# Editing a minibinder against a Tetrahymena protein

The target was a putative transmembrane protein from Tetrahymena thermophila, possibly just one domain of it.

Target sequence: MVLNLLTISSSPQGIQNPNPIVYAHCTLKGLQAGIFLGSVTGAIVNLYQMYYTKAEKNFNWLRVGKYARNSIIPFIFIINKMCYDRLSTSDLQKNQSRAYRIHKNQGQNLVDDLSLGGFFGGAAFGAIQGQKSLSYLLITASLGALSGLMLDFGIVFGKTISNRH

Starting binder: SPSYSSPAEALLAILRVVFVLAYDPDDDDEDEDEEAFALILGMTPAQIAVLSILVAAMGPGGEASLERLDRLLERRDRA

Folding the sequences together gives this model.
Amino acid sequence: MVLNLLTISSSPQGIQNPNPIVYAHCTLKGLQAGIFLGSVTGAIVNLYQMYYTKAEKNFNWLRVGKYARNSIIPFIFIINKMCYDRLSTSDLQKNQSRAYRIHKNQGQNLVDDLSLGGFFGGAAFGAIQGQKSLSYLLITASLGALSGLMLDFGIVFGKTISNRH
Amino acid sequence: SPSYSSPAEALLAILRVVFVLAYDPDDDDEDEDEEAFALILGMTPAQIAVLSILVAAMGPGGEASLERLDRLLERRDRA
């Protein structure tokens, strides 16, 4: 959102340097992938420990947050490596078109805003709860980002049902 | 035998297809579509299920990215 709001261009050619816009977007996608896949992994481990081994009685959201947090950096690297490969093998005009399409895509802007807003909101919530550890604040940030992703899925799902009529 | 010899190799292939289909769903780059198709040809049904979930979760609007995936999967079935 913030980067896209600051880019005021009516055409792809008006984007003097498209690469930072595309890298910023890919970083957010890496965060989203890490949060989602890490959270799913943590949830599966929790359910396995609750129902199969019975080692835990209650669902542990701290584990979900830890797995989500720990997956962020690896997925940011993976997605940005793919981004680097695409940008380095494409000419400037094609990369300007990519940056323009990313900037104009309202669905991408919404999920980016919700996940990033959730990430910082989760960190603020953790800080208000008295957490001083950066490691724990990243857990609450990751759970906040997960909440933002789930909200986006709900909005997209609601629009899909409405449009079928 | 499976086309992907390790879970890490399979995950990277899935993420690459997600990147192509969901990152910029309006991009009609034939080379990127051919790369995605080649990667999909090597996938098991379980891997395709994971791919479909991630495309839906990470794509703008979800439906556009899934429609693009469906076209590639139909092409795979014809091959």
């Amino acid at each position: 959102m913030v980067l896209n709001l600051l880019t005021i261009s009516s055409s792809p050619q008006g984007i003097q340097n498209p690469n930072p816009i595309v890298y910023a977007h890919c970083t957010l996608k890496g965060l989203q992938a890490g949060i989602f896949l890490g959270s799913v992994t943590g949830a599966i481990v929790n359910l396995y420990q609750m129902y199969y081994t019975k080692a835990e009685k209650n669902f542990n959201w701290l584990r979900v947050g830890k797995y989500a947090r720990n997956s962020i950096i690896p997925f940011i690297f993976i997605i940005n490596k793919m981004c680097y490969d695409r940008l380095s093998t494409s000419d400037l005009q094609k990369n300007q078109s990519r940056a323009y399409r990313i900037h104009k895509n309202q669905g991408q802007n919404l999920v980016d805003d919700l996940s990033l807003g959730g990430f910082f909101g989760g960190a603020a919530f953790g800080a208000i709860q008295g957490q001083k550890s950066l490691s724990y604040l990243l857990i609450t940030a990751s759970l906040g980002a997960l909440s933002g992703l789930m909200l986006d899925f709900g909005i997209v799902f609601g629009k899909t049902i409405s449009n079928r009529h | 035998s499976p086309s992907y010899s390790s879970p890490a190799e399979a995950l990277l292939a899935i993420l690459r297809v997600v990147f192509v289909l969901a990152y910029d769903p309006d991009d009609d780059d034939e080379d990127e579509d051919e790369e995605a198709f080649a990667l999909i040809l090597g996938m098991t049904p379980a891997q395709i299920a994971v791919l479909s979930i991630l495309v839906a979760a990470m794509g703008p609007g979800g439906e556009a990215s899934l429609e693009r995936l469906d076209r590639l999967l139909e092409r795979r079935d014809r091959a």

All structures and binding outcomes here were predicted by computation, not measured.

## Step 1: Leu11Met and Leu54Ile

Against the target, the Leu11Met/Leu54Ile variant was predicted to perform far worse than the starting binder, which remained the current lead. Leu11, in the binder's first helix, had grazed target Phe75, while Leu54, in its third, had rested against target Phe36 and Leu37. Both replacements were hydrophobic, so shape may have mattered, but no reliable complex emerged to show how.

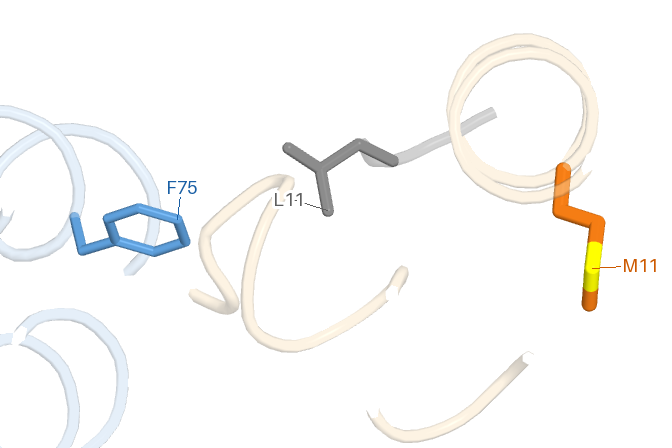
Leu11Met overlaid on the earlier pose near target Phe75, with the old side chain gray, the new one orange and target residues blue. In every panel, a dashed line is a polar contact in that particular model; the text goes by what most predictions agree on, which may be fewer bonds.

## Step 2: Pro60Trp

As a variant of the current lead, Pro60Trp was a stronger predicted binder and was carried forward. The loop proline had lain against target Asn105, Gly107 and Gln108. Tryptophan instead met Lys29, hydrogen-bonded to Gln32 and made a backbone hydrogen bond with Gln108. Binder Phe19 gained target Cys26 and Ile79, while binder Tyr23 lost Val22 and Ile102. Either the new bonds or a less constrained backbone could have helped.

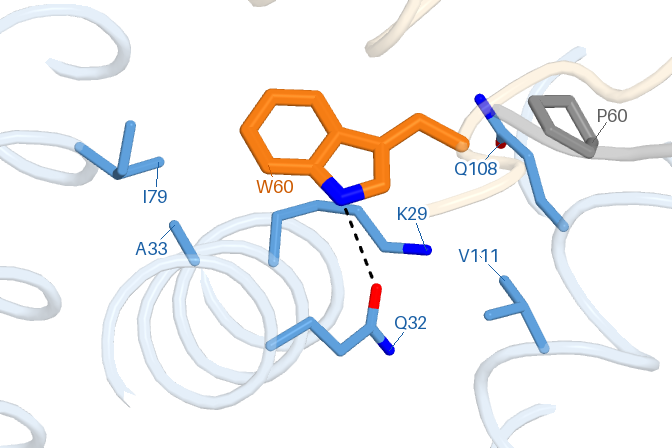
Pro60Trp near target Lys29, Gln32 and Gln108, with the old binder overlaid on the new pose.

## Step 3: Leu15Asn and Asp27Trp

In this binder, Leu15Asn with Asp27Trp sharply reduced predicted binding, and both were dropped. Leu15, in the first helix, had leaned on target Phe75, whereas asparagine only brushed Met82. Loop residue Asp27 had formed a salt bridge with target Arg101, whereas tryptophan found no lasting partner. Losing either the hydrophobic contact or the charge pair could explain the decline.

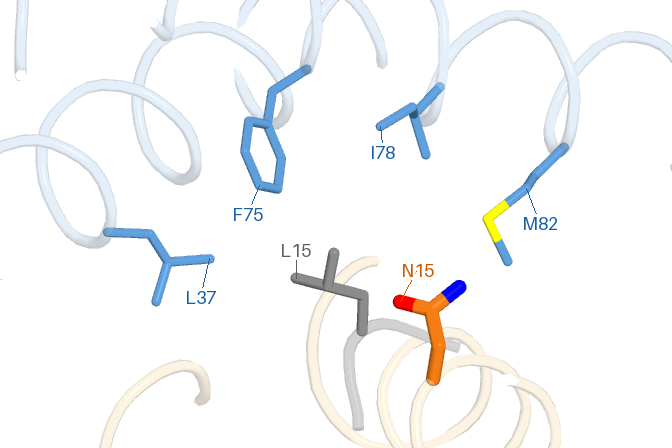
Leu15Asn near target Phe75, Ile78 and Met82.

## Step 4: Tyr23Ile and Trp60Gly

Introduced into the current lead, Tyr23Ile and Trp60Gly produced a predicted gain in binding, and both were kept. At the end of the first helix, isoleucine preserved tyrosine's backbone hydrogen bond to target His25 but traded Arg98 for Lys29 and Ile79. Glycine gave up tryptophan's bonds and merely skimmed the target around Gln108, so those bonds seemed dispensable. Binder Leu11 and Leu15 gained packing against target Phe75 and Ile78, respectively, perhaps reflecting a better-seated helix.

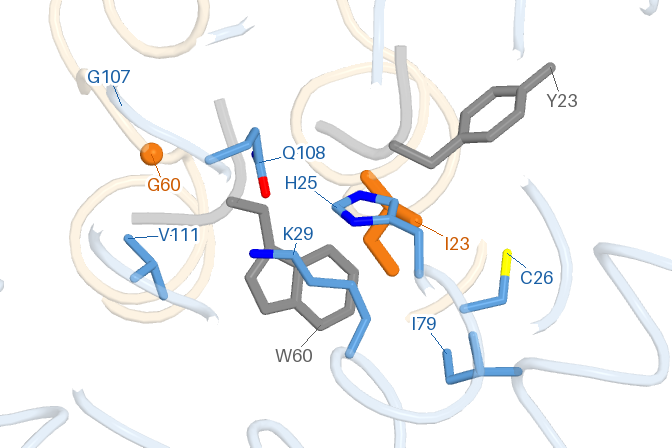
Tyr23Ile and Trp60Gly near target His25, Lys29, Ile79 and Gln108.

## Step 5: Ala56Ile and Gly60Pro

For Ala56Ile with Gly60Pro, the prediction was much weaker binding, so the current lead stood. Ala56, in the third helix, had sat against target Phe153, and Gly60 had made only light contacts. The variant could not be placed with confidence. Isoleucine may have crowded Phe153, or the returning proline may have restricted the loop.

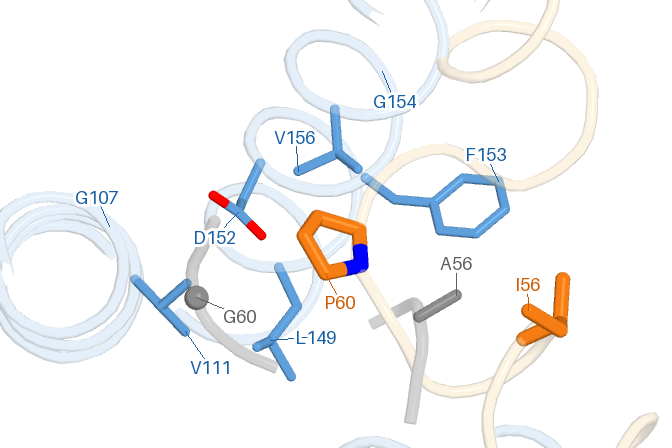
Ala56Ile and Gly60Pro overlaid on the earlier pose near target Gly107, Val111 and Phe153.

## Step 6: Asp24Asn and Leu54Gln

Against the target, the Asp24Asn/Leu54Gln variant was predicted to perform about on par with the current lead and was not adopted. Loop residue Asp24 had only grazed target Arg86, Arg98 and Arg101, while asparagine hydrogen-bonded to the latter two. Glutamine kept leucine's contacts with target Phe36 and Leu37. Both edits may have been harmless, or the new bonds may have offset a more polar residue on a hydrophobic patch.

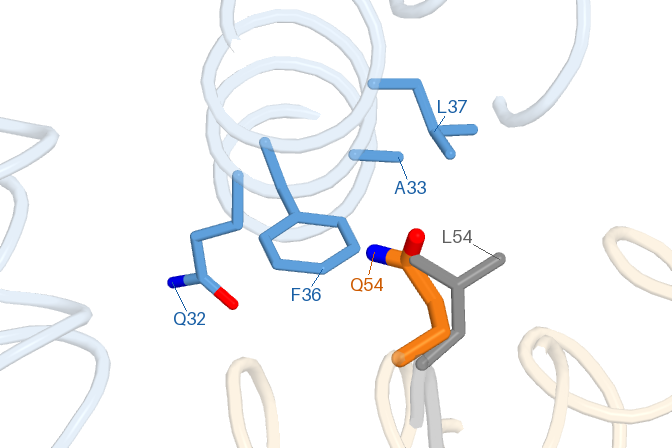
Leu54Gln near target Phe36 and Leu37.

## Step 7: Arg16Phe and Phe19Met

As a variant of the current lead, Arg16Phe with Phe19Met was a far weaker predicted binder and was set aside. Both positions lay in the first helix, where Arg16 had met target Met82 and Phe19 had covered Met82, Cys83 and Arg86. No dependable binding geometry was found. Flexible methionine may have filled the ring's space poorly, though Arg16Phe could equally have been responsible.

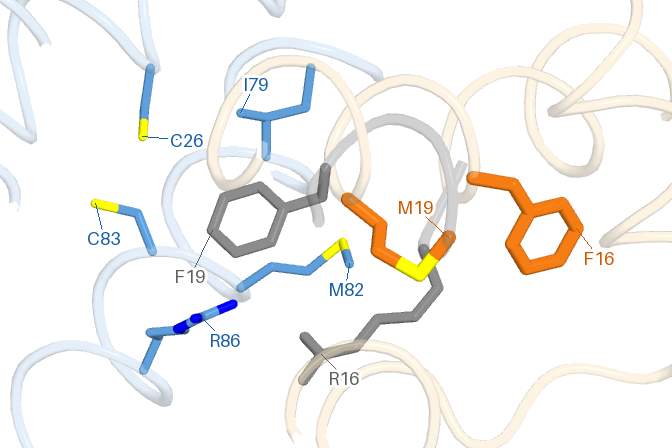
Arg16Phe and Phe19Met near target Met82, Cys83 and Arg86.

## Step 8: Leu15Tyr and Asp24Ser

In this binder, Leu15Tyr with Asp24Ser greatly reduced predicted binding, leaving the current lead unchanged. Leu15 had nestled against target Phe75 and Ile78, while Asp24 had hardly engaged the nearby arginines. The new contacts were uncertain. Since the asparagine variant had also fared badly, position 15 plausibly preferred leucine's size and nonpolar character.

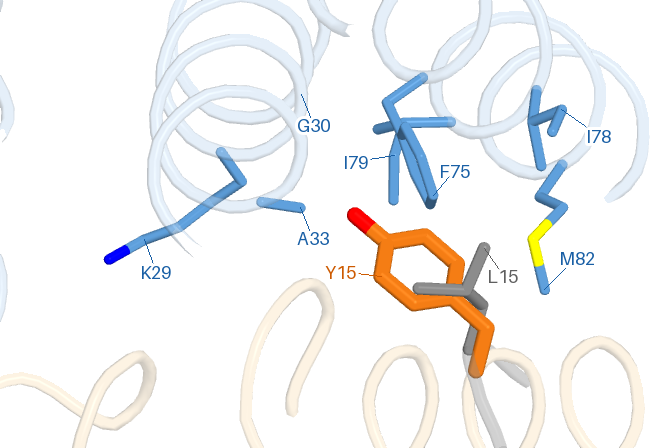
Leu15Tyr near target Phe75, Ile78 and Met82.

## Step 9: Leu15Met and Arg16Ile

Introduced into the current lead, Leu15Met and Arg16Ile produced a large predicted loss in binding and were discarded. They replaced the side chains facing target Phe75, Ile78 and Met82, and no trustworthy complex resulted. Hydrophobicity alone was apparently insufficient here, although the two edits could not be separated.

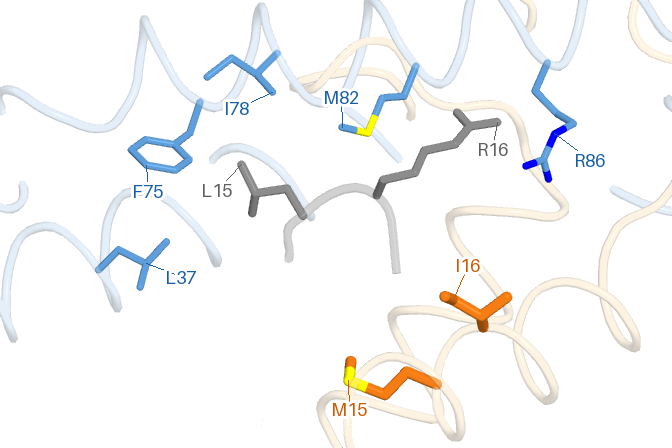
Leu15Met and Arg16Ile overlaid on the earlier pose near target Phe75, Ile78 and Met82.

## Step 10: Asp24Ser and Gly60Met

For Asp24Ser with Gly60Met, the prediction was enhanced binding, and this variant became the current lead. Serine lightly touched target Arg98 and Arg101, much as aspartate had, and methionine only brushed Gln108. Binder Phe19 regained target Cys26, and binder Ala22 moved its backbone hydrogen bond from Gln108 to His25. The same shifts had brought no benefit in step 6, so the contacts did not explain the gain. Serine's tolerance here pointed to Leu15Tyr as the likelier problem in step 8.

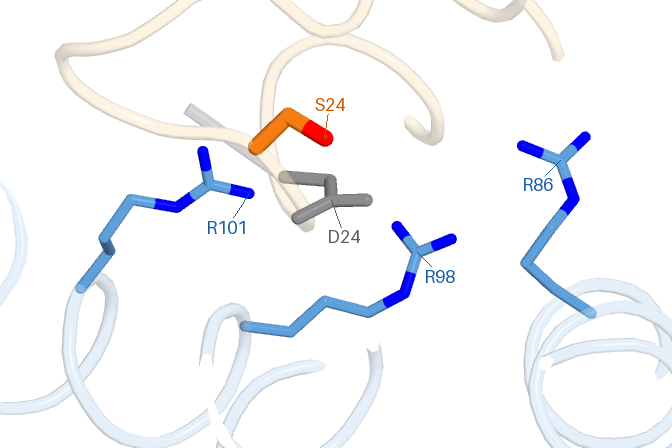
Asp24Ser near target Arg86, Arg98 and Arg101.

## Step 11: Pro25Tyr and Met58Ile

Against the target, the Pro25Tyr/Met58Ile variant was predicted to perform much worse than the current lead and was dropped. Loop residue Pro25 had fitted against target Arg101, Ile102 and Asn105. Met58, in the third helix, had lain along target Lys29, Gln32 and Ala33, with a backbone hydrogen bond to Lys29. The variant's placement was unreliable, perhaps because of tyrosine's bulk or isoleucine's branching.

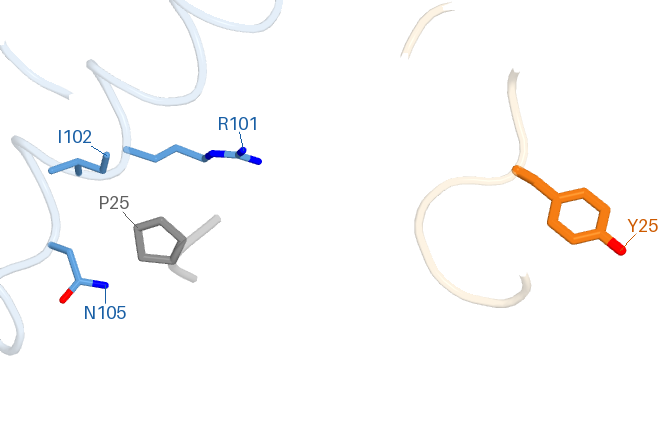
Pro25Tyr overlaid on the earlier pose near target Arg101, Ile102 and Asn105.

## Step 12: Ser24Glu and Met58Leu

As a variant of the current lead, Ser24Glu with Met58Leu was a much weaker predicted binder and was not kept. Glutamate might have paired with target Arg98 or Arg101, but no credible complex formed. Both branched replacements for binder Met58 had now accompanied large losses, suggesting, without proving, that an unbranched chain suited the surface by target Lys29 and Ala33.

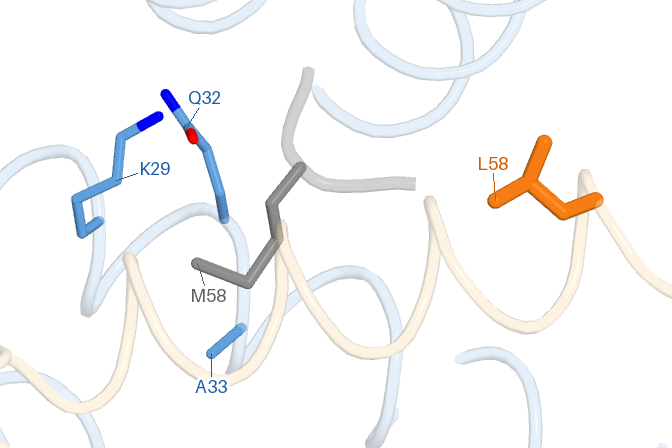
Met58Leu overlaid on the earlier pose near target Lys29, Gln32 and Ala33.

## Step 13: Leu11Phe and Glu35Gln

In this binder, Leu11Phe with Glu35Gln strongly reduced predicted binding, and the current lead stayed. Phenylalanine retained target Phe75 and added Leu37. In the second helix, neutral glutamine lost Glu35's salt bridge to target Arg86 and found no stable substitute. The binder also shifted, parting its Pro25 from target Arg101. The missing charge or the larger ring may have unsettled it.

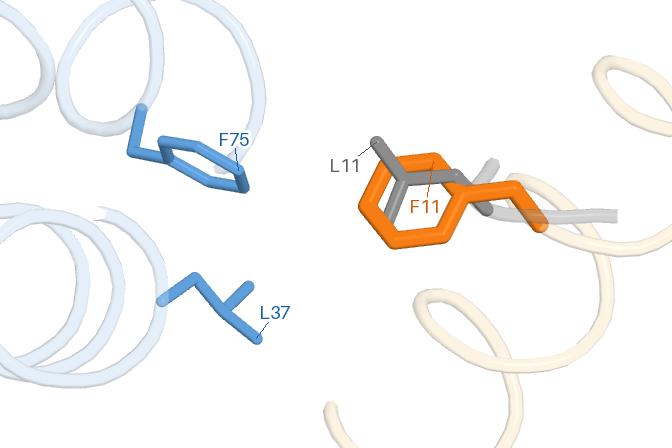
Leu11Phe near target Leu37 and Phe75.

## Step 14: Leu12Asn and Asp26Arg

Introduced into the current lead, Leu12Asn and Asp26Arg produced a steep predicted loss in binding and were discarded. Leu12, in the first helix, had skimmed target Ile78 and Met82, and loop residue Asp26 had hydrogen-bonded to target Asn105. With no convincing complex, the cause remained open. Arginine may have been repelled by target Arg101, or asparagine may have weakened the helix.

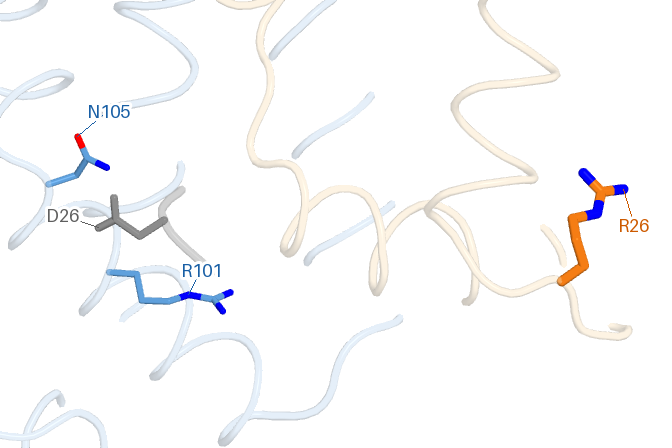
Asp26Arg overlaid on the earlier pose near target Arg101 and Asn105.

## Step 15: Arg16Tyr and Asp26Asn

For Arg16Tyr with Asp26Asn, the prediction was greatly reduced binding, so neither was carried forward. Binder Arg16 had touched target Met82 while sitting near the like-charged Arg86, and binder Asp26 had bonded to target Asn105. Removing that apparent repulsion did not rescue the pair, which yielded no reliable complex. Arginine's long, flexible chain or aspartate's charge may have been needed.

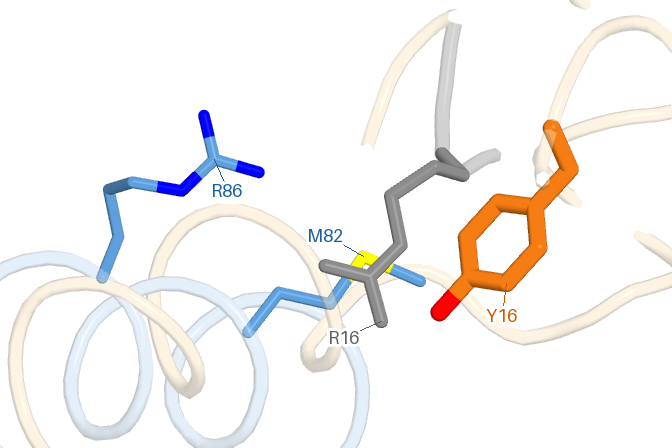
Arg16Tyr overlaid on the earlier pose near target Met82 and Arg86.

## The resulting design

The best design came from step 10 and differed from the start by Tyr23Ile, Asp24Ser and Pro60Met. It was predicted to bind far better, with a confidently modelled interface.

Final binder: SPSYSSPAEALLAILRVVFVLAISPDDDDEDEDEEAFALILGMTPAQIAVLSILVAAMGMGGEASLERLDRLLERRDRA

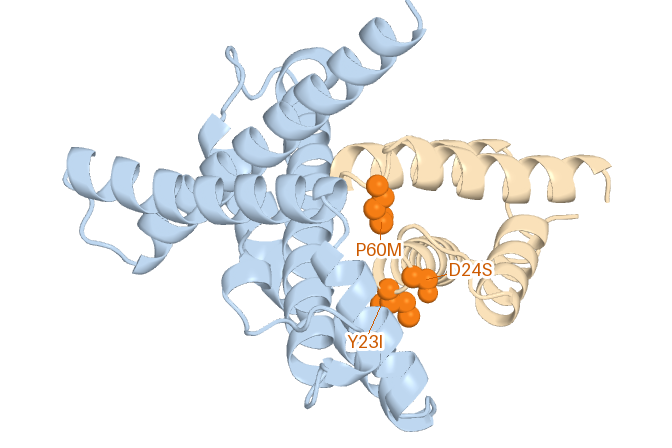
The final complex, with the target pale blue, the binder pale orange and the changed side chains as orange spheres.

## What the target wanted

The predictions favored a hydrophobic face on the binder's first helix, with Leu11 and Leu15 against target Phe75 and Phe19 against Cys26, Met82, Cys83 and Arg86. On the third helix, they favored Ile53, Leu54 and Ala57 around target Phe36, small Ala56 beside Phe153, and unbranched Met58 along Lys29 and Ala33.

Acidic binder residues suited the target's basic patch, with Asp29 pairing with Lys94, Glu32 with Arg86 and Arg98, and Glu35 with Arg86. In the binder's loop, Pro25 and Asp27 met target Arg101, and Asp26 bonded to Asn105. Gains came with isoleucine at 23, serine at 24 and tryptophan, glycine or methionine at 60, suggesting that avoiding proline there mattered more than any particular contact.

The predictions discouraged replacing binder Leu11, Leu15, Arg16, Phe19 or Met58, or removing the negative charge at 26, 27 or 35. Because only Pro60Trp was tried alone, these remained inferences from paired edits.